Designing a minibinder against a Photorhabdus protein

Our target is a protein, or possibly one domain of it, listed as Photorhabdus luminescens subsp. laumondii TTO1 complete genome segment 1/17.

The target sequence: MIDSLKVNEIIERMVAFCLVKGVQPDELITAIFESEYDSIETIKKSNDIHMIITYKENVDNEVNIIRMKYIYKENKQLQRIEQKINSAAYKVQWDRTEKLESIINELLEAIGADKKILSDIKEKIPAEFQSIVYLKLKLVC

The starting minibinder: SPDERISPRERYMLKLVLAEYPFMIENEFGMTVDEVVEIGSNNARLASQLMRAPSSILRREFGR

This is the structural model for those sequences.
Amino acid sequence: MIDSLKVNEIIERMVAFCLVKGVQPDELITAIFESEYDSIETIKKSNDIHMIITYKENVDNEVNIIRMKYIYKENKQLQRIEQKINSAAYKVQWDRTEKLESIINELLEAIGADKKILSDIKEKIPAEFQSIVYLKLKLVC
Amino acid sequence: SPDERISPRERYMLKLVLAEYPFMIENEFGMTVDEVVEIGSNNARLASQLMRAPSSILRREFGR
């Protein structure tokens, strides 16, 4: 059985995920030089920053207008990506909290009822994510 | 083939997915996440596979 190697891999992914900020606006803004892209709009709101990229996508003689919304905290951390196709409502494509919960669920499945490992994990998690990780872990344990 | 390059939007999503695996990519394979993203960006089939099953496909394609 290689459960300890799998558990360590998942812990490493969780720590890495907590530290990565996601795609940044300076990486996204270069898309404006591609012919399909129409506009980039950045709006600073009270608690977050919204970057909206509008472009056209051609599929079988049909032109769709796509709006991708990237939502950041002021510390540059990407929180959510939403997509709007034509007149449809925005639909969540990626959410940091949902993704972190998914990784935590993988970890909980891999460790089962071994609560000793839970105490060891606490020291590896960055402080800003400890409350959400511990809340989720306690709900299963 | 040159027709297999993914769009910038697909590249940004692939990078976001592969950013979960820096220890596997960097420590086990000796590559950077950006290097793997570039390889996937030039092969739409591989990019699609990485988006759906990143851990297993990373090990298959880049494992030592």

Every structure and binding effect here is computed, and none is measured.

We begin with F23Y, in the binder's first helix. The starting design has no reliable pose, so we cannot say what Phe23 touches. Predicted binding after F23Y: improved. Tyr23 packs against Glu12 on a target helix, and its hydroxyl may suit that polar surface, though the contact alone does not establish why. This becomes the incumbent, the best design so far and the one we build on.

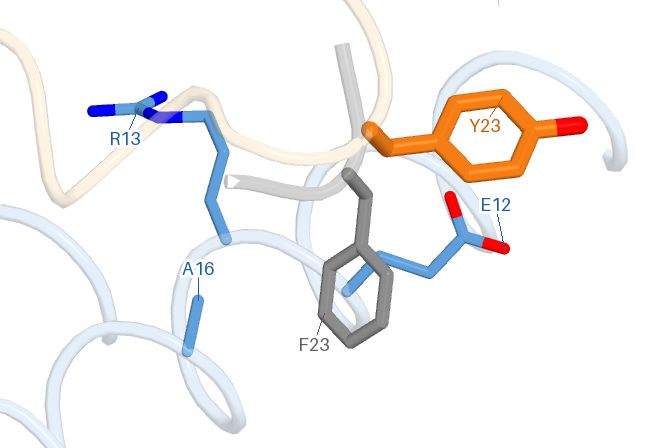
F23Y near the target's Glu12, Arg13 and Ala16, with the old side chain gray, the new one orange and target residues blue. Each close-up shows one of several predicted models, with close polar atoms joined by dashes; the text follows the consensus of the predictions, so the two can differ.

Round two is L16H. The binder's Leu16, also in the first helix, rests against the target's Leu78 and Trp94. With this substitution, the binder ends up binding far worse in the prediction. No dependable pose remains, probably because a polar imidazole is a poor partner for that hydrophobic patch. We keep leucine.

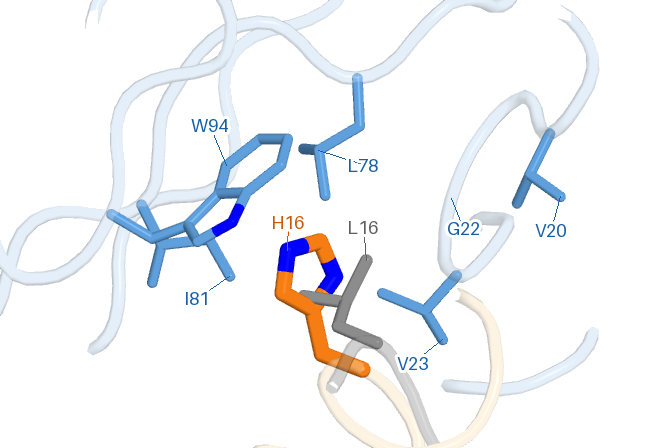
L16H with the target's Val23, Leu78, Ile81 and Trp94.

Round three, E20D, moves a turn along the helix. The binder's Glu20 forms salt bridges with the target's Arg13 and Lys99 and packs against its Phe17. The model says E20D greatly weakens the interface. The binder has no settled placement, and we drop the change. Aspartate keeps the charge but is one methylene shorter, so reach seems to matter.

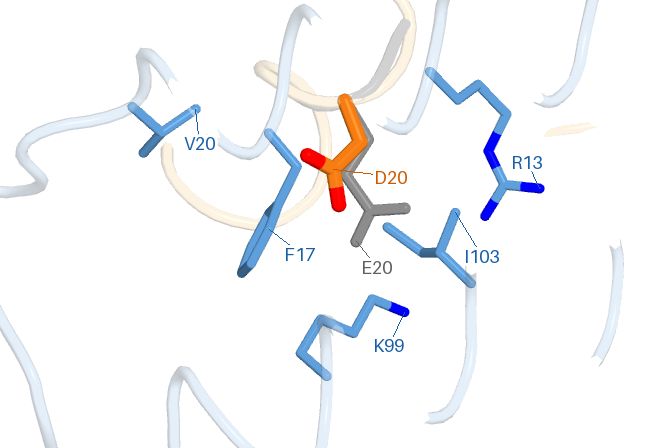
E20D overlaid on the incumbent's pose, with the target's Arg13, Phe17 and Lys99.

Round four tries E20M at that same glutamate, which bridges the target's Arg13 and Lys99. With E20M, the binder is predicted to bind far less tightly. Again the pose is uncertain. Methionine offers length without charge, and aspartate offered charge without length, so the site appears to need both. Glu20 stays.

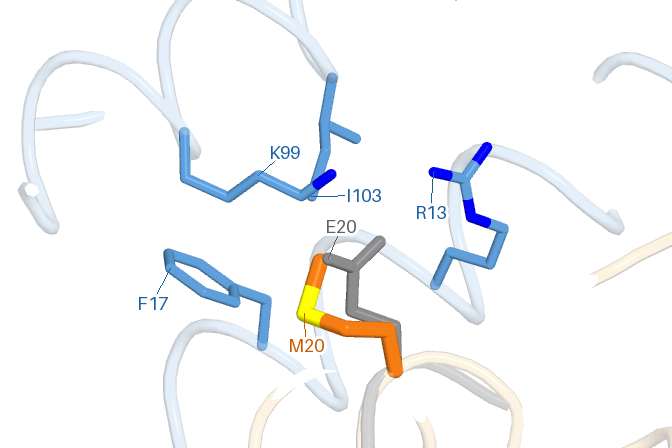
E20M overlaid on the incumbent's pose, with the target's Arg13, Phe17 and Lys99.

Round five takes us to the binder's second helix for G40A. Gly40 makes no consistent contact with the target. Computed binding after G40A: improved. Ala40 makes none either, but elsewhere the binder's Met13 gains packing against the target's Gln93. Alanine favors a helix more than glycine does, so it may help indirectly by steadying the fold. We carry it forward.

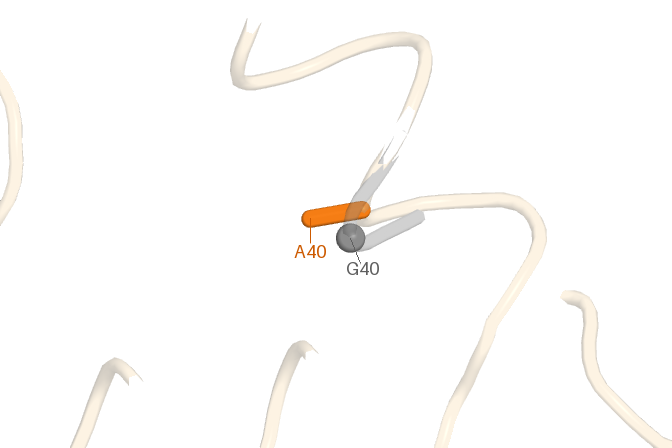
G40A, with no target residue close enough to draw.

Round six is S7P. The binder's Ser7 sits in the loop just before the first helix, without a lasting target contact. As for S7P, the binder is expected to bind far worse. It loses its well-defined pose, which interface contacts do not explain. Serine often caps the start of a helix, a job proline cannot do. We retain serine.

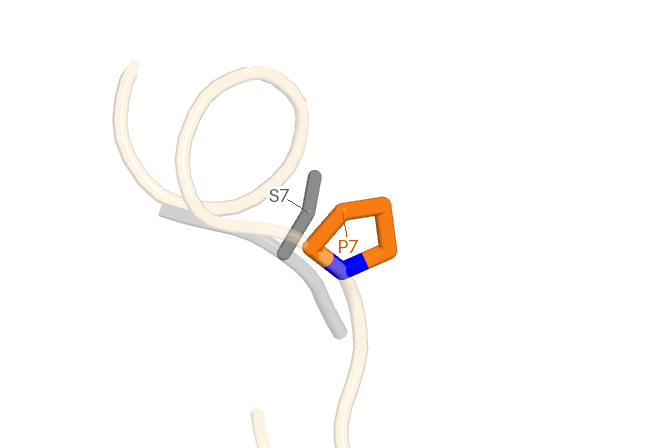
S7P, with no target residue near enough to show.

In round seven we have R9I. Early in the binder's first helix, Arg9 reaches the target's strands, hydrogen bonding to Tyr55, packing against Tyr55 and Met68, and forming a salt bridge with Glu57. The model says R9I severely weakens the interface. No reliable pose emerges. Isoleucine can supply neither polar interaction, which likely accounts for the loss, and arginine stays.

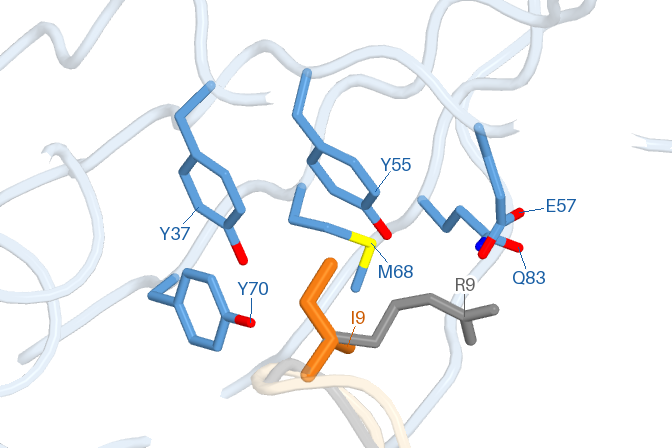
R9I overlaid on the incumbent's pose, with the target's Tyr55, Glu57 and Met68.

Round eight pairs Y12Q with A19R, both in the first helix. The binder's Tyr12 lies against the target's Val23 and Leu28, and its Ala19 against the target's Val20. With this pair, modelled binding is much less tight. The binder cannot be placed with confidence. Glutamine removes an aromatic ring and arginine puts bulk and charge beside a valine, so either could be responsible. We take neither.

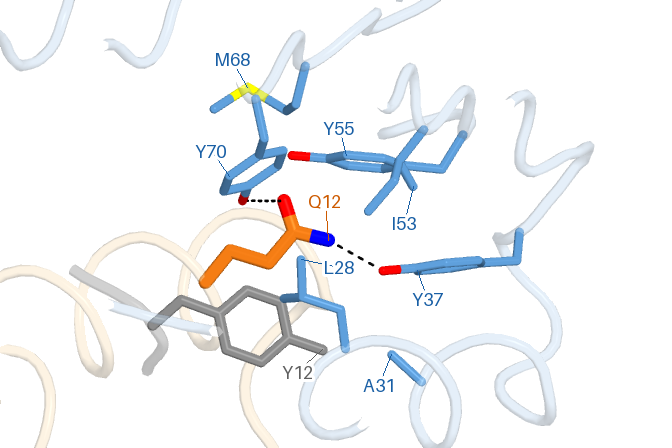
Y12Q with the target's Leu28, Ala31, Tyr37 and Tyr55.

Round nine is P8L. At the start of the binder's first helix, Pro8 packs against the target's Glu34 and Tyr37. Predicted binding after P8L: essentially unchanged. Leu8 keeps the contact with Glu34 and gives up Tyr37, suggesting that this position has some latitude. The incumbent stands, still with proline.

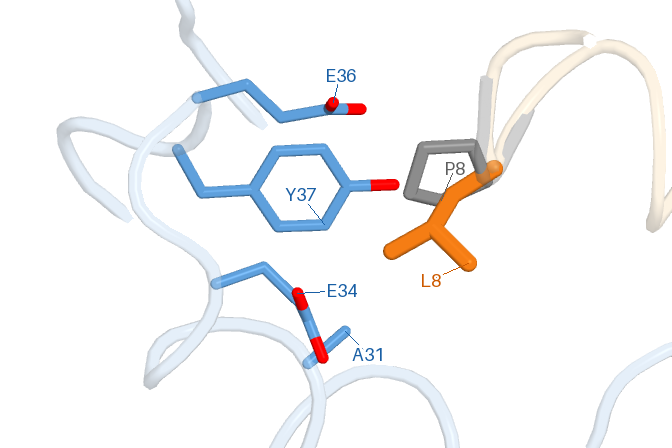
P8L with the target's Ala31, Glu34 and Tyr37.

Round ten brings Q49E, in the binder's third helix, where Gln49 has no persistent target contact. As for Q49E, the binder ends up binding about as well as before in the model. Glu49 finds no partner either, so the added charge probably lies too far away to matter. We do not adopt it.

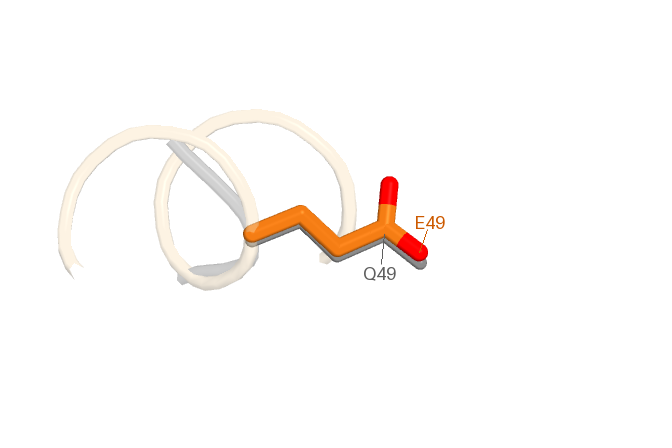
Q49E, with no target residue within drawing distance.

Round eleven combines P8D and R59P. The binder's Pro8 touches the target's Glu34 and Tyr37, while Arg59, in its fourth helix, forms a salt bridge with the target's Glu9. The model says the pair greatly weakens the interface. The pose becomes unreliable. Asp8 could repel the target's Glu34, and Pro59 both removes a positive charge and could disrupt its helix. We cannot separate these effects, and both substitutions are dropped.

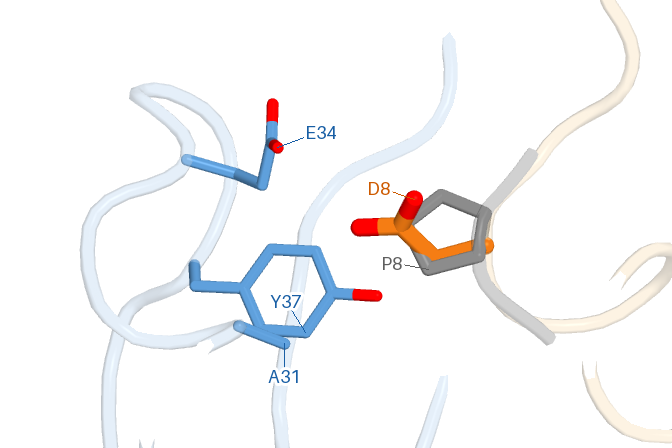
P8D overlaid on the incumbent's pose, with the target's Ala31, Glu34 and Tyr37.

Round twelve tests R9H with M24N. The binder's Arg9 engages the target's Tyr55, Glu57 and Met68, while its Met24, later in the same helix, only grazes the target's Glu9. With these two, the binder is predicted to bind far less tightly. His9 still packs against Met68 and hydrogen bonds to the target's Tyr70, but the Tyr55 and Glu57 interactions are gone, and Asn24 holds no regular contact. Losing arginine is a plausible cause, given round seven, though M24N may contribute. The incumbent remains.

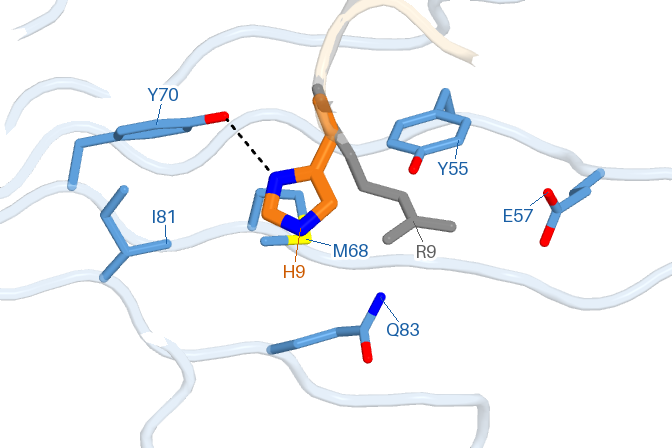
R9H with the target's Tyr55, Glu57, Met68 and Tyr70.

Round thirteen joins P8L to N27R. The binder's Pro8 rests on the target's Glu34 and Tyr37, and its Asn27, late in the first helix, has no stable partner on the target. Computed binding after the pair: improved. Leu8 packs against the target's Ala31 and Glu34, Arg27 forms a salt bridge with the target's Glu12, and the binder's Tyr23 gains contact with the target's Ala16. Since P8L alone made little difference on this same incumbent, the new charge pair is the likelier source of the gain. Both substitutions go forward.

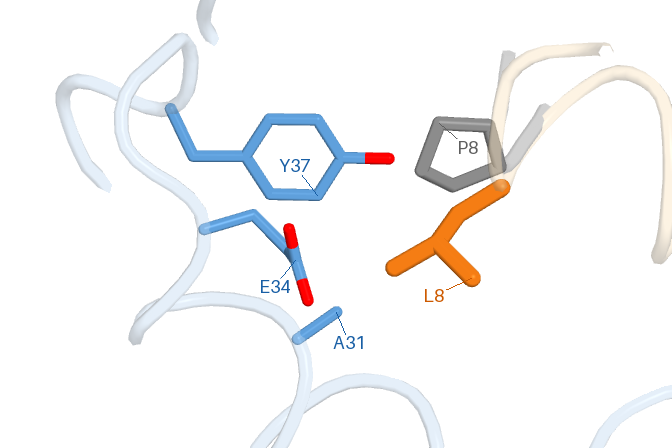
P8L with the target's Ala31, Glu34 and Tyr37.

Round fourteen is L16I, back where the binder's Leu16 meets the target's Leu78 and Trp94. As for L16I, the binder is expected to bind worse. Ile16 keeps both contacts, and the binder's Lys15 gains a salt bridge with the target's Glu27, but its Met13 loses the packing against the target's Gln93. Branching closer to the backbone may shift how the helix sits, so shape seems to count alongside hydrophobicity. Leucine stays.

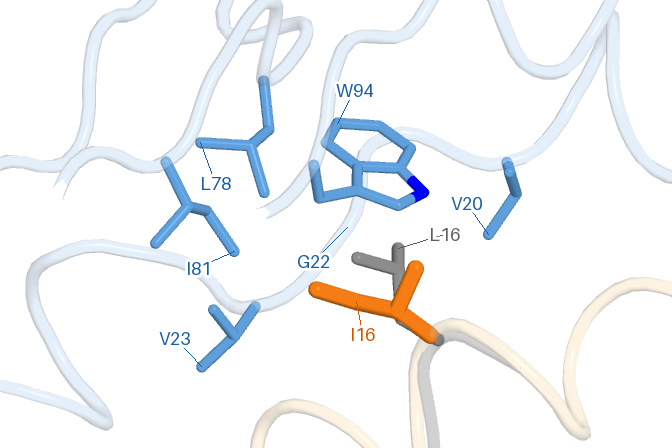
L16I with the target's Val23, Leu78, Ile81 and Trp94.

Round fifteen makes E20K and R27H together. The binder's Glu20 bridges the target's Arg13 and Lys99, also packing against the latter, and its Arg27 pairs with the target's Glu12. The model says these substitutions sharply weaken the interface. There is no trustworthy pose. Lys20 would face two positive residues, and a mostly neutral His27 would be a poor partner for glutamate. Either or both could be at work, and we keep neither.

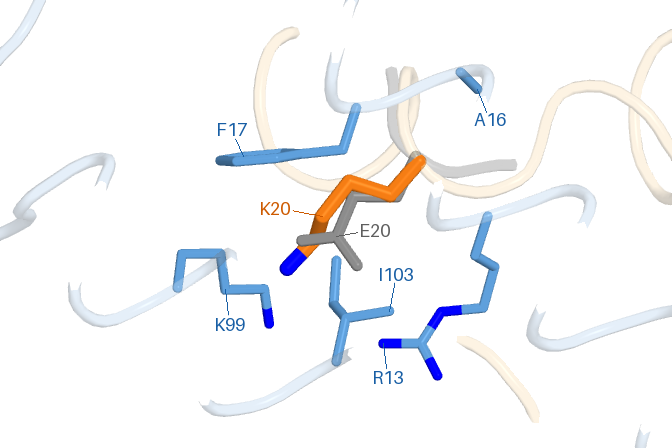
E20K overlaid on the incumbent's pose, with the target's Arg13, Phe17 and Lys99.

Round sixteen couples R11V with Y23F, both in the first helix. The binder's Arg11 has no sustained target contact, and its Tyr23 packs against the target's Glu12 and Ala16. With this pair, the binder is predicted to bind about as tightly. Val11 also stays clear of the target, while Phe23 keeps both contacts and adds the target's Val15. The hydroxyl from round one therefore looks dispensable in this setting, although R11V could mask an effect. The incumbent holds.

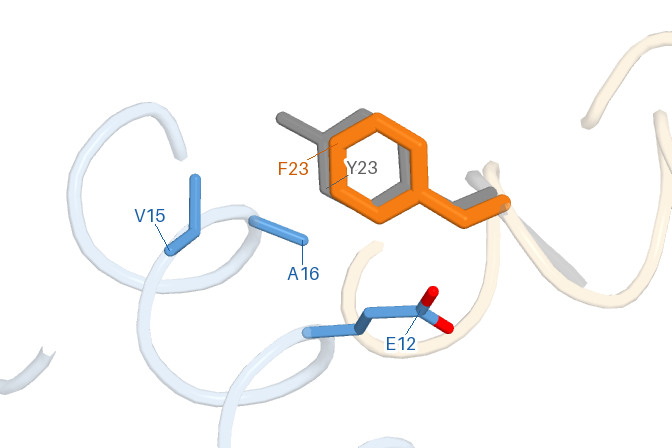
Y23F with the target's Glu12, Val15 and Ala16.

Our best design is the one from round thirteen, carrying P8L, F23Y, N27R and G40A. It has a confidently modelled interface and is predicted to bind far better than the start.

Its sequence: SPDERISLRERYMLKLVLAEYPYMIEREFGMTVDEVVEIASNNARLASQLMRAPSSILRREFGR

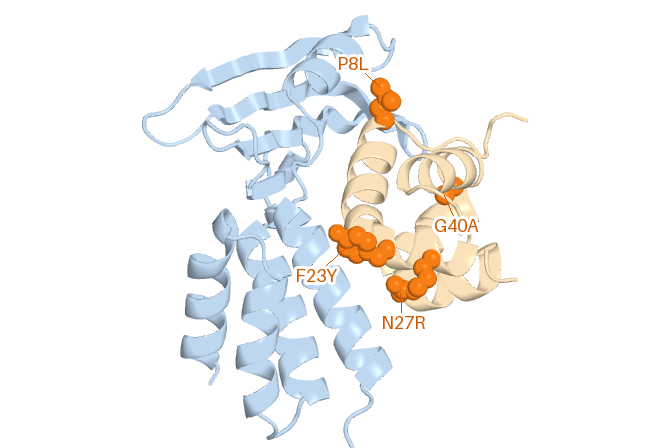
The final complex, with the target pale blue, the binder pale orange and side chains that differ from the start as orange spheres.

So what does this target want? The predictions favor a binder whose first helix carries most of the interface, with long charged side chains around a hydrophobic middle. Arg9 serves the target's Tyr55, Glu57 and Met68, Glu20 its Arg13 and Lys99, and Arg27 its Glu12. Between them, the binder's Leu16 fits the target's Leu78 and Trp94, and an aromatic ring at binder position 23 covers the target's Glu12 and Ala16. Position 8 accepts proline or leucine, and away from the interface alanine is favored over glycine at 40.

Other contacts are less well tested. The binder's Tyr12 and Ala19 cover hydrophobic target residues and its Arg59 pairs with the target's Glu9, but these were changed only in pairs. Never varied are Met13 against the target's Gln93 and Trp94, Tyr21 hydrogen bonding to its Arg13, Pro22 against its Ala16, and Glu28, which leaves a like charge near its Glu9.

As for what to avoid in the binder, the predictions argue against shortening Glu20 or removing its negative charge, giving up Arg9, replacing Leu16 with histidine or even isoleucine, and putting proline at position 7.